The target was a DUF960 domain-containing protein from Enterococcus.

Target sequence: MFDNSQKRYVTRGVNTQISHQIQLACWRLIDRENQLDNELDYLQIFEFEVLTPRHLAIIHRQEEPERINRIIIELIECTILDTEKLWVIDDGSTQTMLLPEEY

Starting nanobody, numbered sequentially along the chain: QVQLQESGGGLVQAGGSLRLSCAASGNLSSLKVVGWYRQAPGKERELVASITSDGSTNYADSVKGRFTISRDNAKNTVYLQMNSLKPEDTAVYYCAAKSASREPRLYRNPNAWRYWGQGTQVTVSS

Predicted structure:
């Protein structure tokens, strides 16, 4: 899952509702699990909690094997985050970051 | 670890019926969803039907009204009753299962399924 040879895409909804900093943080969380040689599920789930105007908690989870991790990042100025949940899906040929309602 | 084995495939004339069985060797109670896929030669696998542990079912449009999926938890077995068979139903039929049922829309993604059977051939002659 999440092979480096696959192309990565983001949807229009993601690009309009989620700043690039946050998108990159989610991609880096996936890549960190690969670097640690941890098994990845086809569906990677991200949940967002604004802690302060400058701090965002990102909850990164998957169903099989069950895993949940939480990190906190420092937001840059003018950050956009208009959603609380984000998916990344590996469909066997591509990796797509999307809002759950876009599926 | 769960192992799945299909049975009940074979040769049948158009308009006929077959009943496929998917027997689980393991703890079926940990499997929230069981589904049937089929793959015709040169084509991608497609989800035909699925059933959750609570009995909710879903069908591909091409088989609605002709195929019925059912689950017998006491026997650790899921069935696919196939009626009014057509030559285009010819394929290898695979049983698949997963332990989570969060998003039924994702069942069409083959990567969503953790356990796969070896397949059973169904051939419908004209």
């Amino acid at each position: 899952m999440f092979d480096n040879s696959q192309k990565r895409y983001v949807t229009r909804g993601v690009n309009t509702q989620i700043s690039h900093q946050i998108q990159l943080a989610c991609w880096r969380l996936i890549d960190r699990e690969n670097q640690l040689d941890n098994e990845l599920d086809y569906l990677q789930i991200f949940e967002f909690e604004v802690l302060t105007p400058r701090h965002l908690a990102i909850i990164h989870r998957q169903e099989e094997p069950e895993r949940i991790n939480r990190i906190i990042i420092e937001l840059i100025e003018c950050t956009i985050l208009d959603t609380e949940k984000l998916w990344v899906i590996d469909d066997g040929s591509t990796q797509t970051m999307l809002l759950p309602e876009e599926y | 670890q769960v192992q799945l084995q299909e049975s009940g495939g074979g040769l049948v004339q158009a308009g006929g019926s077959l009943r496929l069985s998917c027997a689980a060797s393991g703890n079926l109670s940990s499997l929230k969803v069981v589904g049937w896929y089929r793959q015709a030669p040169g084509k991608e696998r497609e989800l035909v039907a699925s059933i959750t542990s609570d009995g909710s079912t879903n069908y591909a449009d091409s088989v609605k009204g002709r195929f019925t999926i059912s689950r017998d938890n006491a026997k650790n077995t899921v069935y696919l009753q196939m009626n009014s068979l057509k030559p285009e139903d010819t394929a290898v039929y695979y049983c698949a299962a997963k332990s989570a049922s969060r998003e039924p829309r994702l069942y069409r993604n083959p990567n969503a399924w953790r356990y796969w059977g070896q397949g059973t051939q169904v051939t419908v002659s004209s």

Every structure and effect on binding described here was predicted by computer, and none was measured.

The first variant changed S to N at position 99 and R to Y at position 105, both in the nanobody's CDR3 loop, and ranked far below the starting design. S99 had hydrogen-bonded to the target's E64, while R105 had lain against the target's Y103 and hydrogen-bonded to the backbone of that residue and of P100. Tyrosine lacks arginine's spread of hydrogen-bond donors, which may have mattered, but the variant could not be placed reliably on the target.

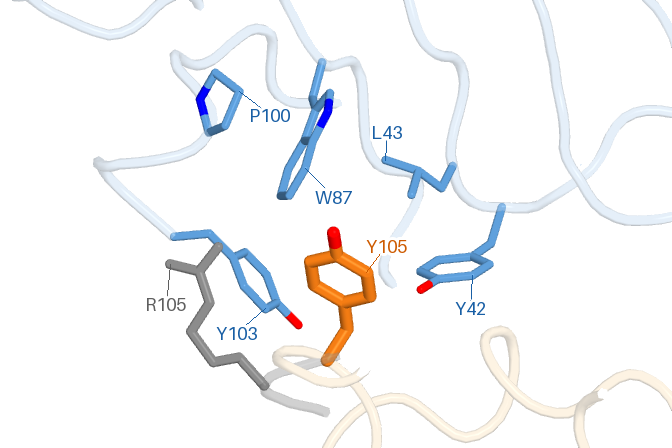
R to Y at position 105 near the target's Y42, L43, W87, P100 and Y103, with the old side chain gray, the new one orange and target residues blue. Each close-up shows one of several predicted models, with close polar atoms joined by dashes; the text counts only contacts that most of the models share.

Changing R to Q at position 105 and R to S at position 114, also in CDR3, scored far below the start, which remained the running best. R114 had formed a salt bridge with the target's E39 and leaned on E64. No dependable complex emerged, and since both replacements are shorter and neutral, lost reach and lost charge were each plausible causes.

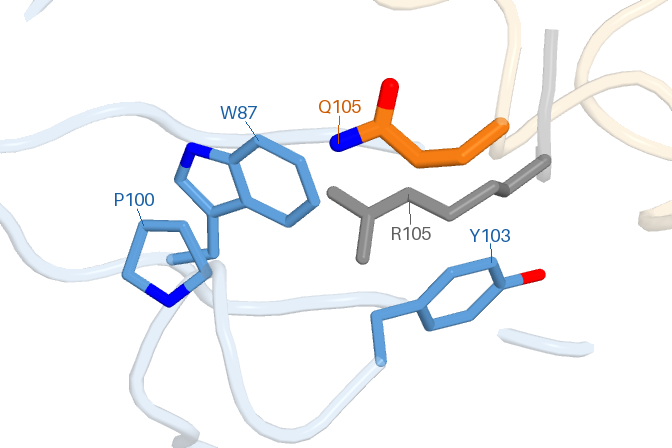
R to Q at position 105, with the target's W87, P100 and Y103.

A variant with N to G at position 109 and A to F at position 112 ranked lower than the running best. Of these CDR3 residues, N109 had only grazed the target around Y42 and I89, whereas A112 had rested directly on Y42. Glycine may have loosened the loop, or phenylalanine crowded Y42, but the binding mode was too uncertain to tell.

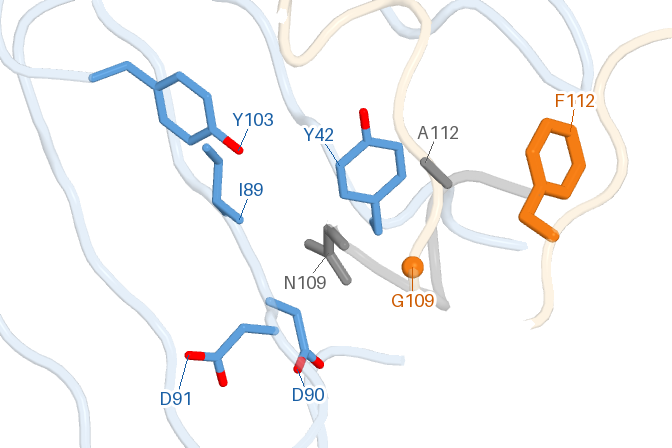
N to G at position 109 and A to F at position 112, with the target's Y42, I89, D90, D91 and Y103.

Pairing R to Y at position 105 with N to D at position 111 was predicted to be highly damaging. N111, in CDR3, had sat against the target's M1 and Y42 and hydrogen-bonded to the backbone of D90. Aspartate keeps the shape but trades the amide donor for a negative charge, probably unwelcome beside the target's D90 and D91. With R105 also gone and no trustworthy pose, that remained an inference.

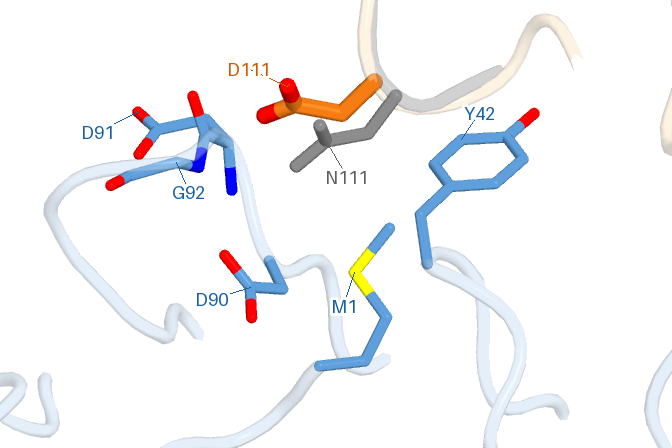
N to D at position 111, superimposed on the earlier design's pose, with the target's M1, Y42, D90, D91 and G92.

The variant carrying R to Y at position 102 and N to M at position 109 ranked higher and became the running best. R102, in CDR3, had touched the target's E63 but placed its charge near the similarly charged R61. Y102 removed that pairing, spread over the target's strand residues L43, I45 and W87 as well as E63, and made a hydrogen bond to K85 and a backbone one with E63. M109 settled against the target's Y42, I89, D91 and Y103, which asparagine had merely brushed. Both mutations covered nonpolar surface, so either could have driven the gain.

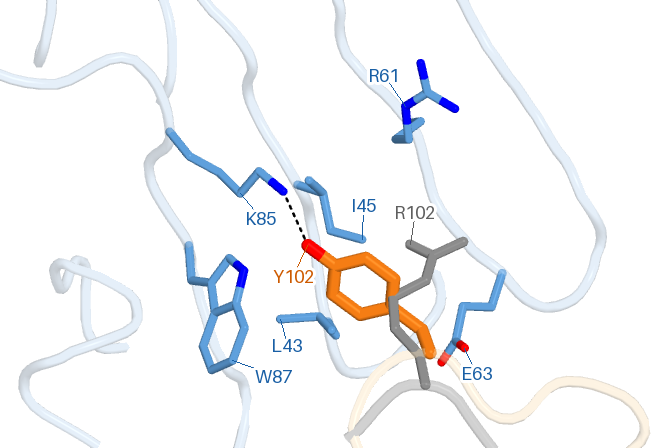
R to Y at position 102, with the target's L43, I45, R61, E63, K85 and W87.

With S to T at position 99 and R to K at position 114, the next variant scored above the running best and replaced it. T99 kept the hydroxyl and preserved serine's hydrogen bonds with the target's E64. K114 formed its salt bridge with the target's D41 instead of E39, still lay against E64 and added a hydrogen bond to that residue's backbone. Lysine may have fitted this acidic loop surface more neatly, although threonine could also have helped by stiffening CDR3.

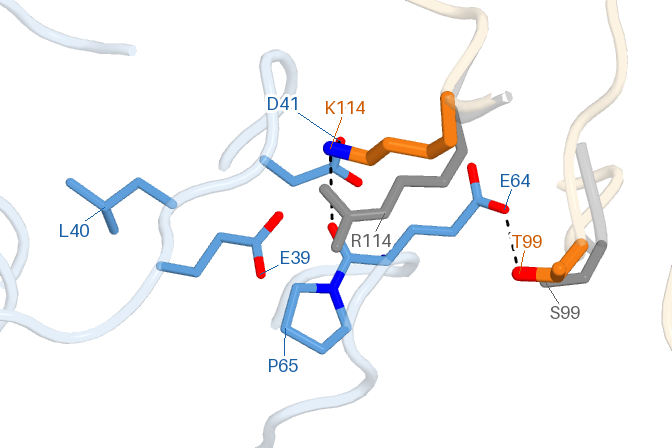
R to K at position 114 and S to T at position 99, with the target's E39, L40, D41, E64 and P65.

Mutating K to I at position 98 and Y to R at position 102 gave a design that ranked worse than the running best. K98, near the start of CDR3, had made a salt bridge with the target's E64, whereas isoleucine held no stable contact. R102 kept the backbone hydrogen bond with E63 but gave up tyrosine's nonpolar contacts and again approached the target's R61. The binder's T99 also lost its backbone hydrogen bond with E64, and A100 its contact with E63.

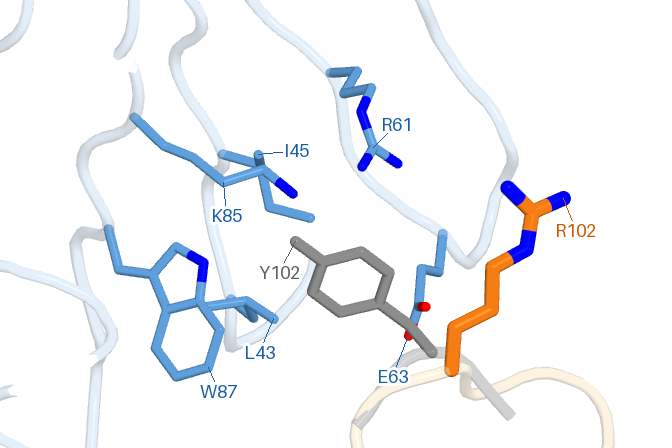
Y to R at position 102, with the target's L43, I45, R61, E63, K85 and W87.

R to G at position 105, together with K to R at position 114, was predicted to bind much more weakly than the running best. The complex was poorly defined. Arginine at 114 had been compatible with a bound pose in the starting design, so suspicion fell mainly on glycine, which has no side chain to reach the backbone of the target's P100 and Y103.

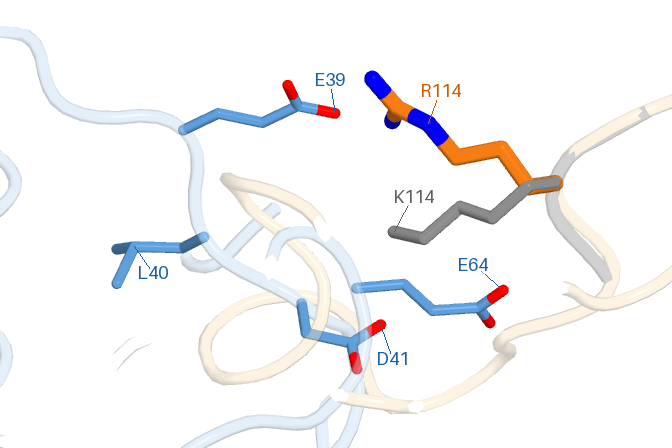
K to R at position 114, overlaid on the earlier design's pose, with the target's E39, L40, D41 and E64.

The combination of S to L at position 101 and A to M at position 112 ranked far lower than the running best. The mutated residues' own contacts did not explain this: L101, in CDR3, skimmed the target's E63 as serine had, and M112 still met Y42. Elsewhere, the binder's Y102 left the target's L43 and W87, and A100 left E64, while K98 and T99 leaned on E64 and K98 gained a salt bridge with D41. The added bulk may have shifted the loop off the nonpolar patch.

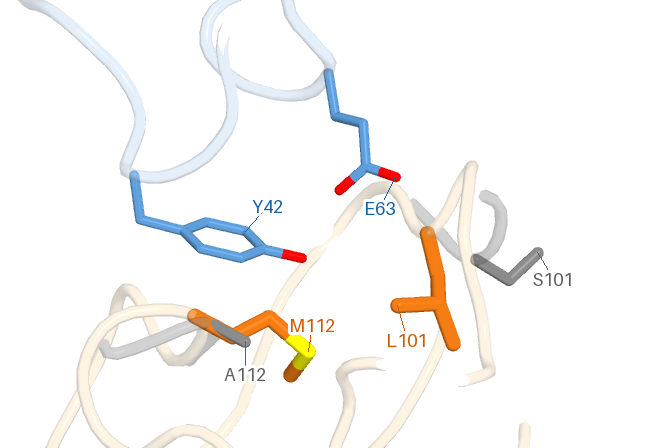
A to M at position 112 and S to L at position 101, with the target's Y42 and E63.

Three CDR3 mutations then came together, Y to N at position 102, E to Y at position 103 and R to P at position 108, and the variant scored far above the running best, taking its place. The binder's E103 had touched only W87, but its new Y103 covered the target's L43, I45, E63 and W87, taking over from Y102, while N102 hydrogen-bonded to E63. The binder's R105 moved from the target's Y103 onto W87, and N111 gained contact with D91. Position 108 made no lasting contact before or after, though proline may have steadied the loop. An aromatic ring plausibly suited this patch better than glutamate, but no mutation was tested alone.

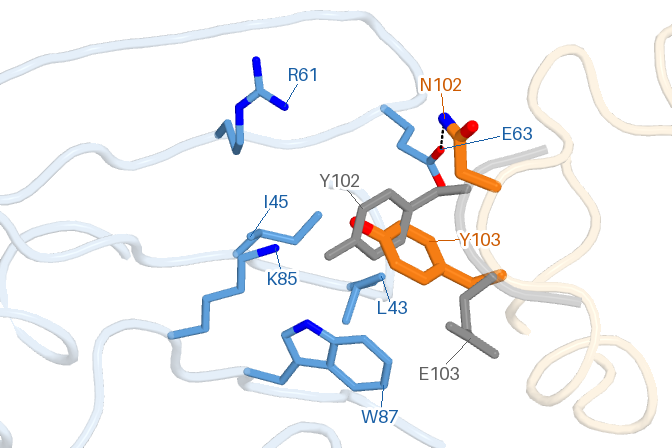
Y to N at position 102 and E to Y at position 103, with the target's L43, I45, R61, E63, K85 and W87.

Substituting Y to V at position 103 and L to V at position 106 was predicted to be severely damaging relative to this new running best. L106, in CDR3, had nestled among the target's Y42, L43, W87 and Y103, sharing L43 and W87 with the binder's tyrosine. No convincing pose was found. Valine is nonpolar but short, and probably could not fill the space at one or both positions.

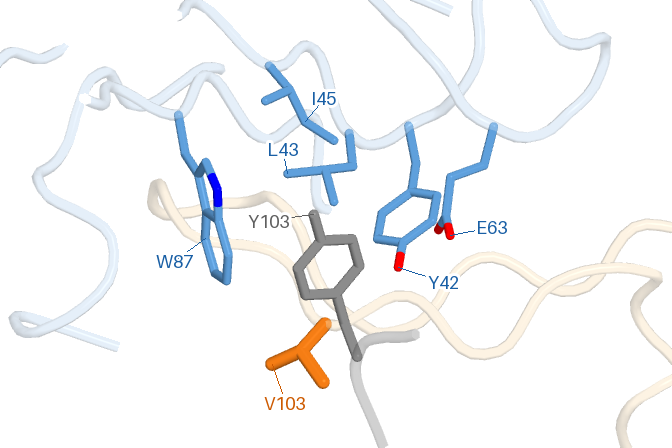
Y to V at position 103, placed on the earlier design's pose, with the target's Y42, L43, I45, E63 and W87.

A variant bearing L to F at position 106 and N to H at position 111 ranked far worse than the running best. Both mutations put rigid rings at closely contacted sites, and the placement became unreliable. Phenylalanine may have been too large for leucine's niche, or histidine unable to reproduce asparagine's hydrogen bond to the backbone of the target's D90.

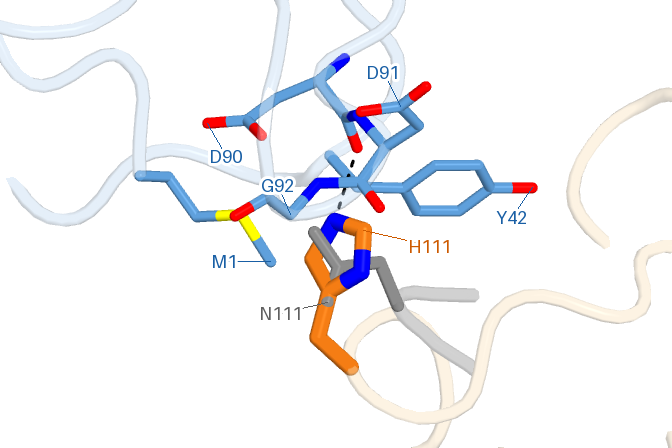
N to H at position 111, with the target's M1, Y42, D90, D91 and G92.

K to Y at position 98 with R to F at position 105 fell far below the running best in the ranking. Tyrosine could not replace the salt bridge to the target's E64. Phenylalanine might in principle lie on W87 as R105 had, but its side chain cannot hydrogen-bond to the backbone of the target's P100. The new contacts could not be read with confidence.

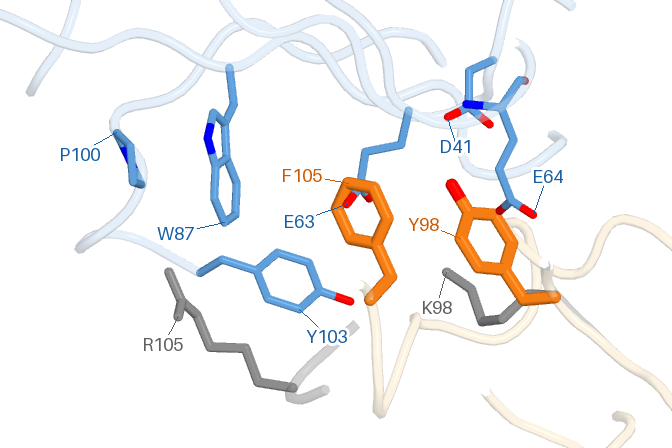
R to F at position 105 and K to Y at position 98, set onto the earlier design's pose, with the target's D41, E63, E64, W87, P100 and Y103.

Exchanging A to N at position 100 and K to N at position 114 gave a design predicted to bind far more weakly than the running best. The binder's A100 had fitted against the target's E63 and E64, but N100 touched only E63. N114 stayed against E64 yet lost lysine's hydrogen bond to its backbone and the salt bridge, which in the running best was with E39. K98's salt bridge and T99's backbone hydrogen bond with E64 also went, as did N111's contact with D91, suggesting a broad loosening along the acidic loops.

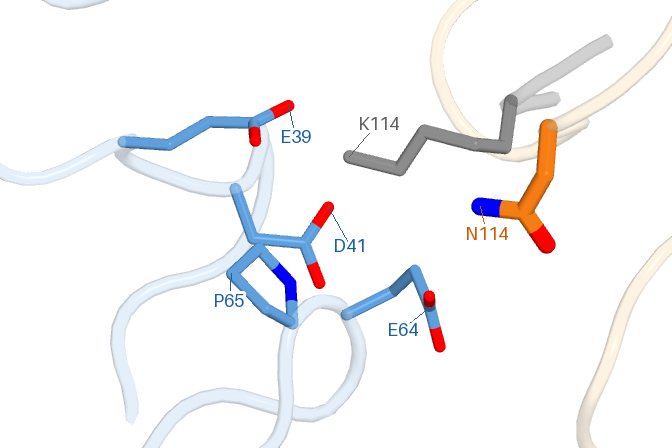
K to N at position 114, with the target's E39, D41, E64 and P65.

Next, N to R at position 102 and R to Y at position 105 scored well below the running best, by a large margin. Arginine at 102 had earlier sat near the target's R61 and may have brought back that repulsion, while tyrosine again displaced the arginine that bonded to the target's backbone. Without a settled pose, the two effects could not be separated.

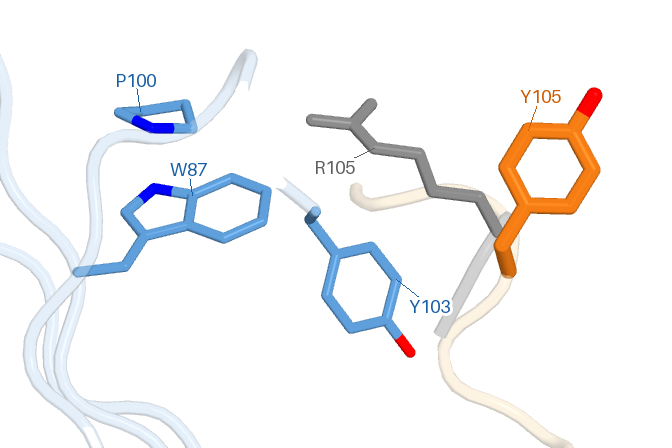
R to Y at position 105, with the target's W87, P100 and Y103.

The variant with K to R at position 98 and A to P at position 112 ranked much lower than the running best, and its position on the target was uncertain. Arginine kept the charge needed to pair with the target's E64, though in a bulkier form. Proline, which restricts the backbone and removes its amide hydrogen, may have distorted the loop where it met Y42.

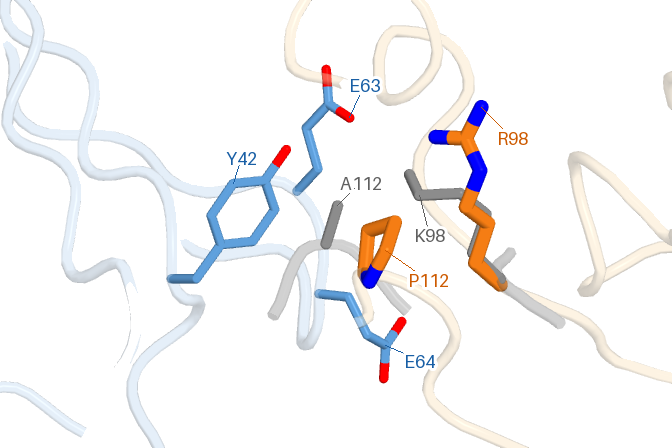
A to P at position 112 and K to R at position 98, with the target's Y42, E63 and E64.

Y to S at position 103 plus A to G at position 112 was also predicted to be strongly damaging, and yielded no credible complex. Serine is probably too small to cover the target's L43, I45 and W87, and glycine removes the methyl group that had rested on Y42.

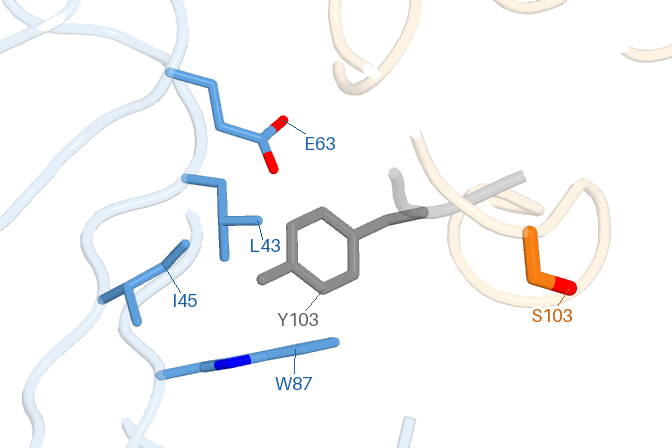
Y to S at position 103, with the target's L43, I45, E63 and W87.

The overall best was therefore the variant that introduced N102, Y103 and P108 while carrying forward T99, M109 and K114. It ranked far above the start, with a confidently predicted interface.

Final nanobody sequence: QVQLQESGGGLVQAGGSLRLSCAASGNLSSLKVVGWYRQAPGKERELVASITSDGSTNYADSVKGRFTISRDNAKNTVYLQMNSLKPEDTAVYYCAAKTASNYPRLYPMPNAWKYWGQGTQVTVSS

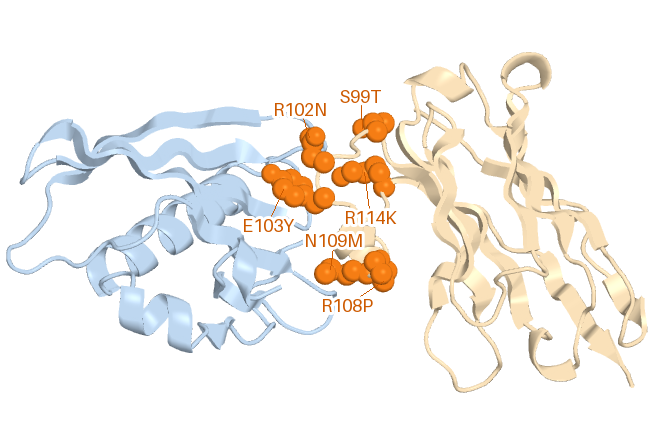
The whole final complex, with the target pale blue, the binder pale orange and side chains that differ from the start as orange spheres.

Because mutations always came in groups, preferences at single positions remained inferences. The predictions favored a CDR3 that covered the target's nonpolar surface, with a tyrosine at binder position 103 over L43, I45 and W87, a leucine at 106 among the target's Y42, L43, W87 and Y103, a methionine at 109 against Y42 and I89, and an alanine at 112 on Y42. Along the acidic loops they favored lysines at 98 and 114 to pair with E64 and with E39 or D41, a small hydroxyl residue at 99 and an alanine at 100. Hydrogen bonds completed the fit, from asparagine at 102 to E63, asparagine at 111 to the backbone of D90, and arginine at 105 to the backbone of the target's P100.

Every variant that replaced R105 ranked far lower. The predictions also argued against arginine at 102 near the target's R61, loss of positive charge at 98 or 114, a small side chain at 103, and departures from the size and shape of L106, N111 and A112.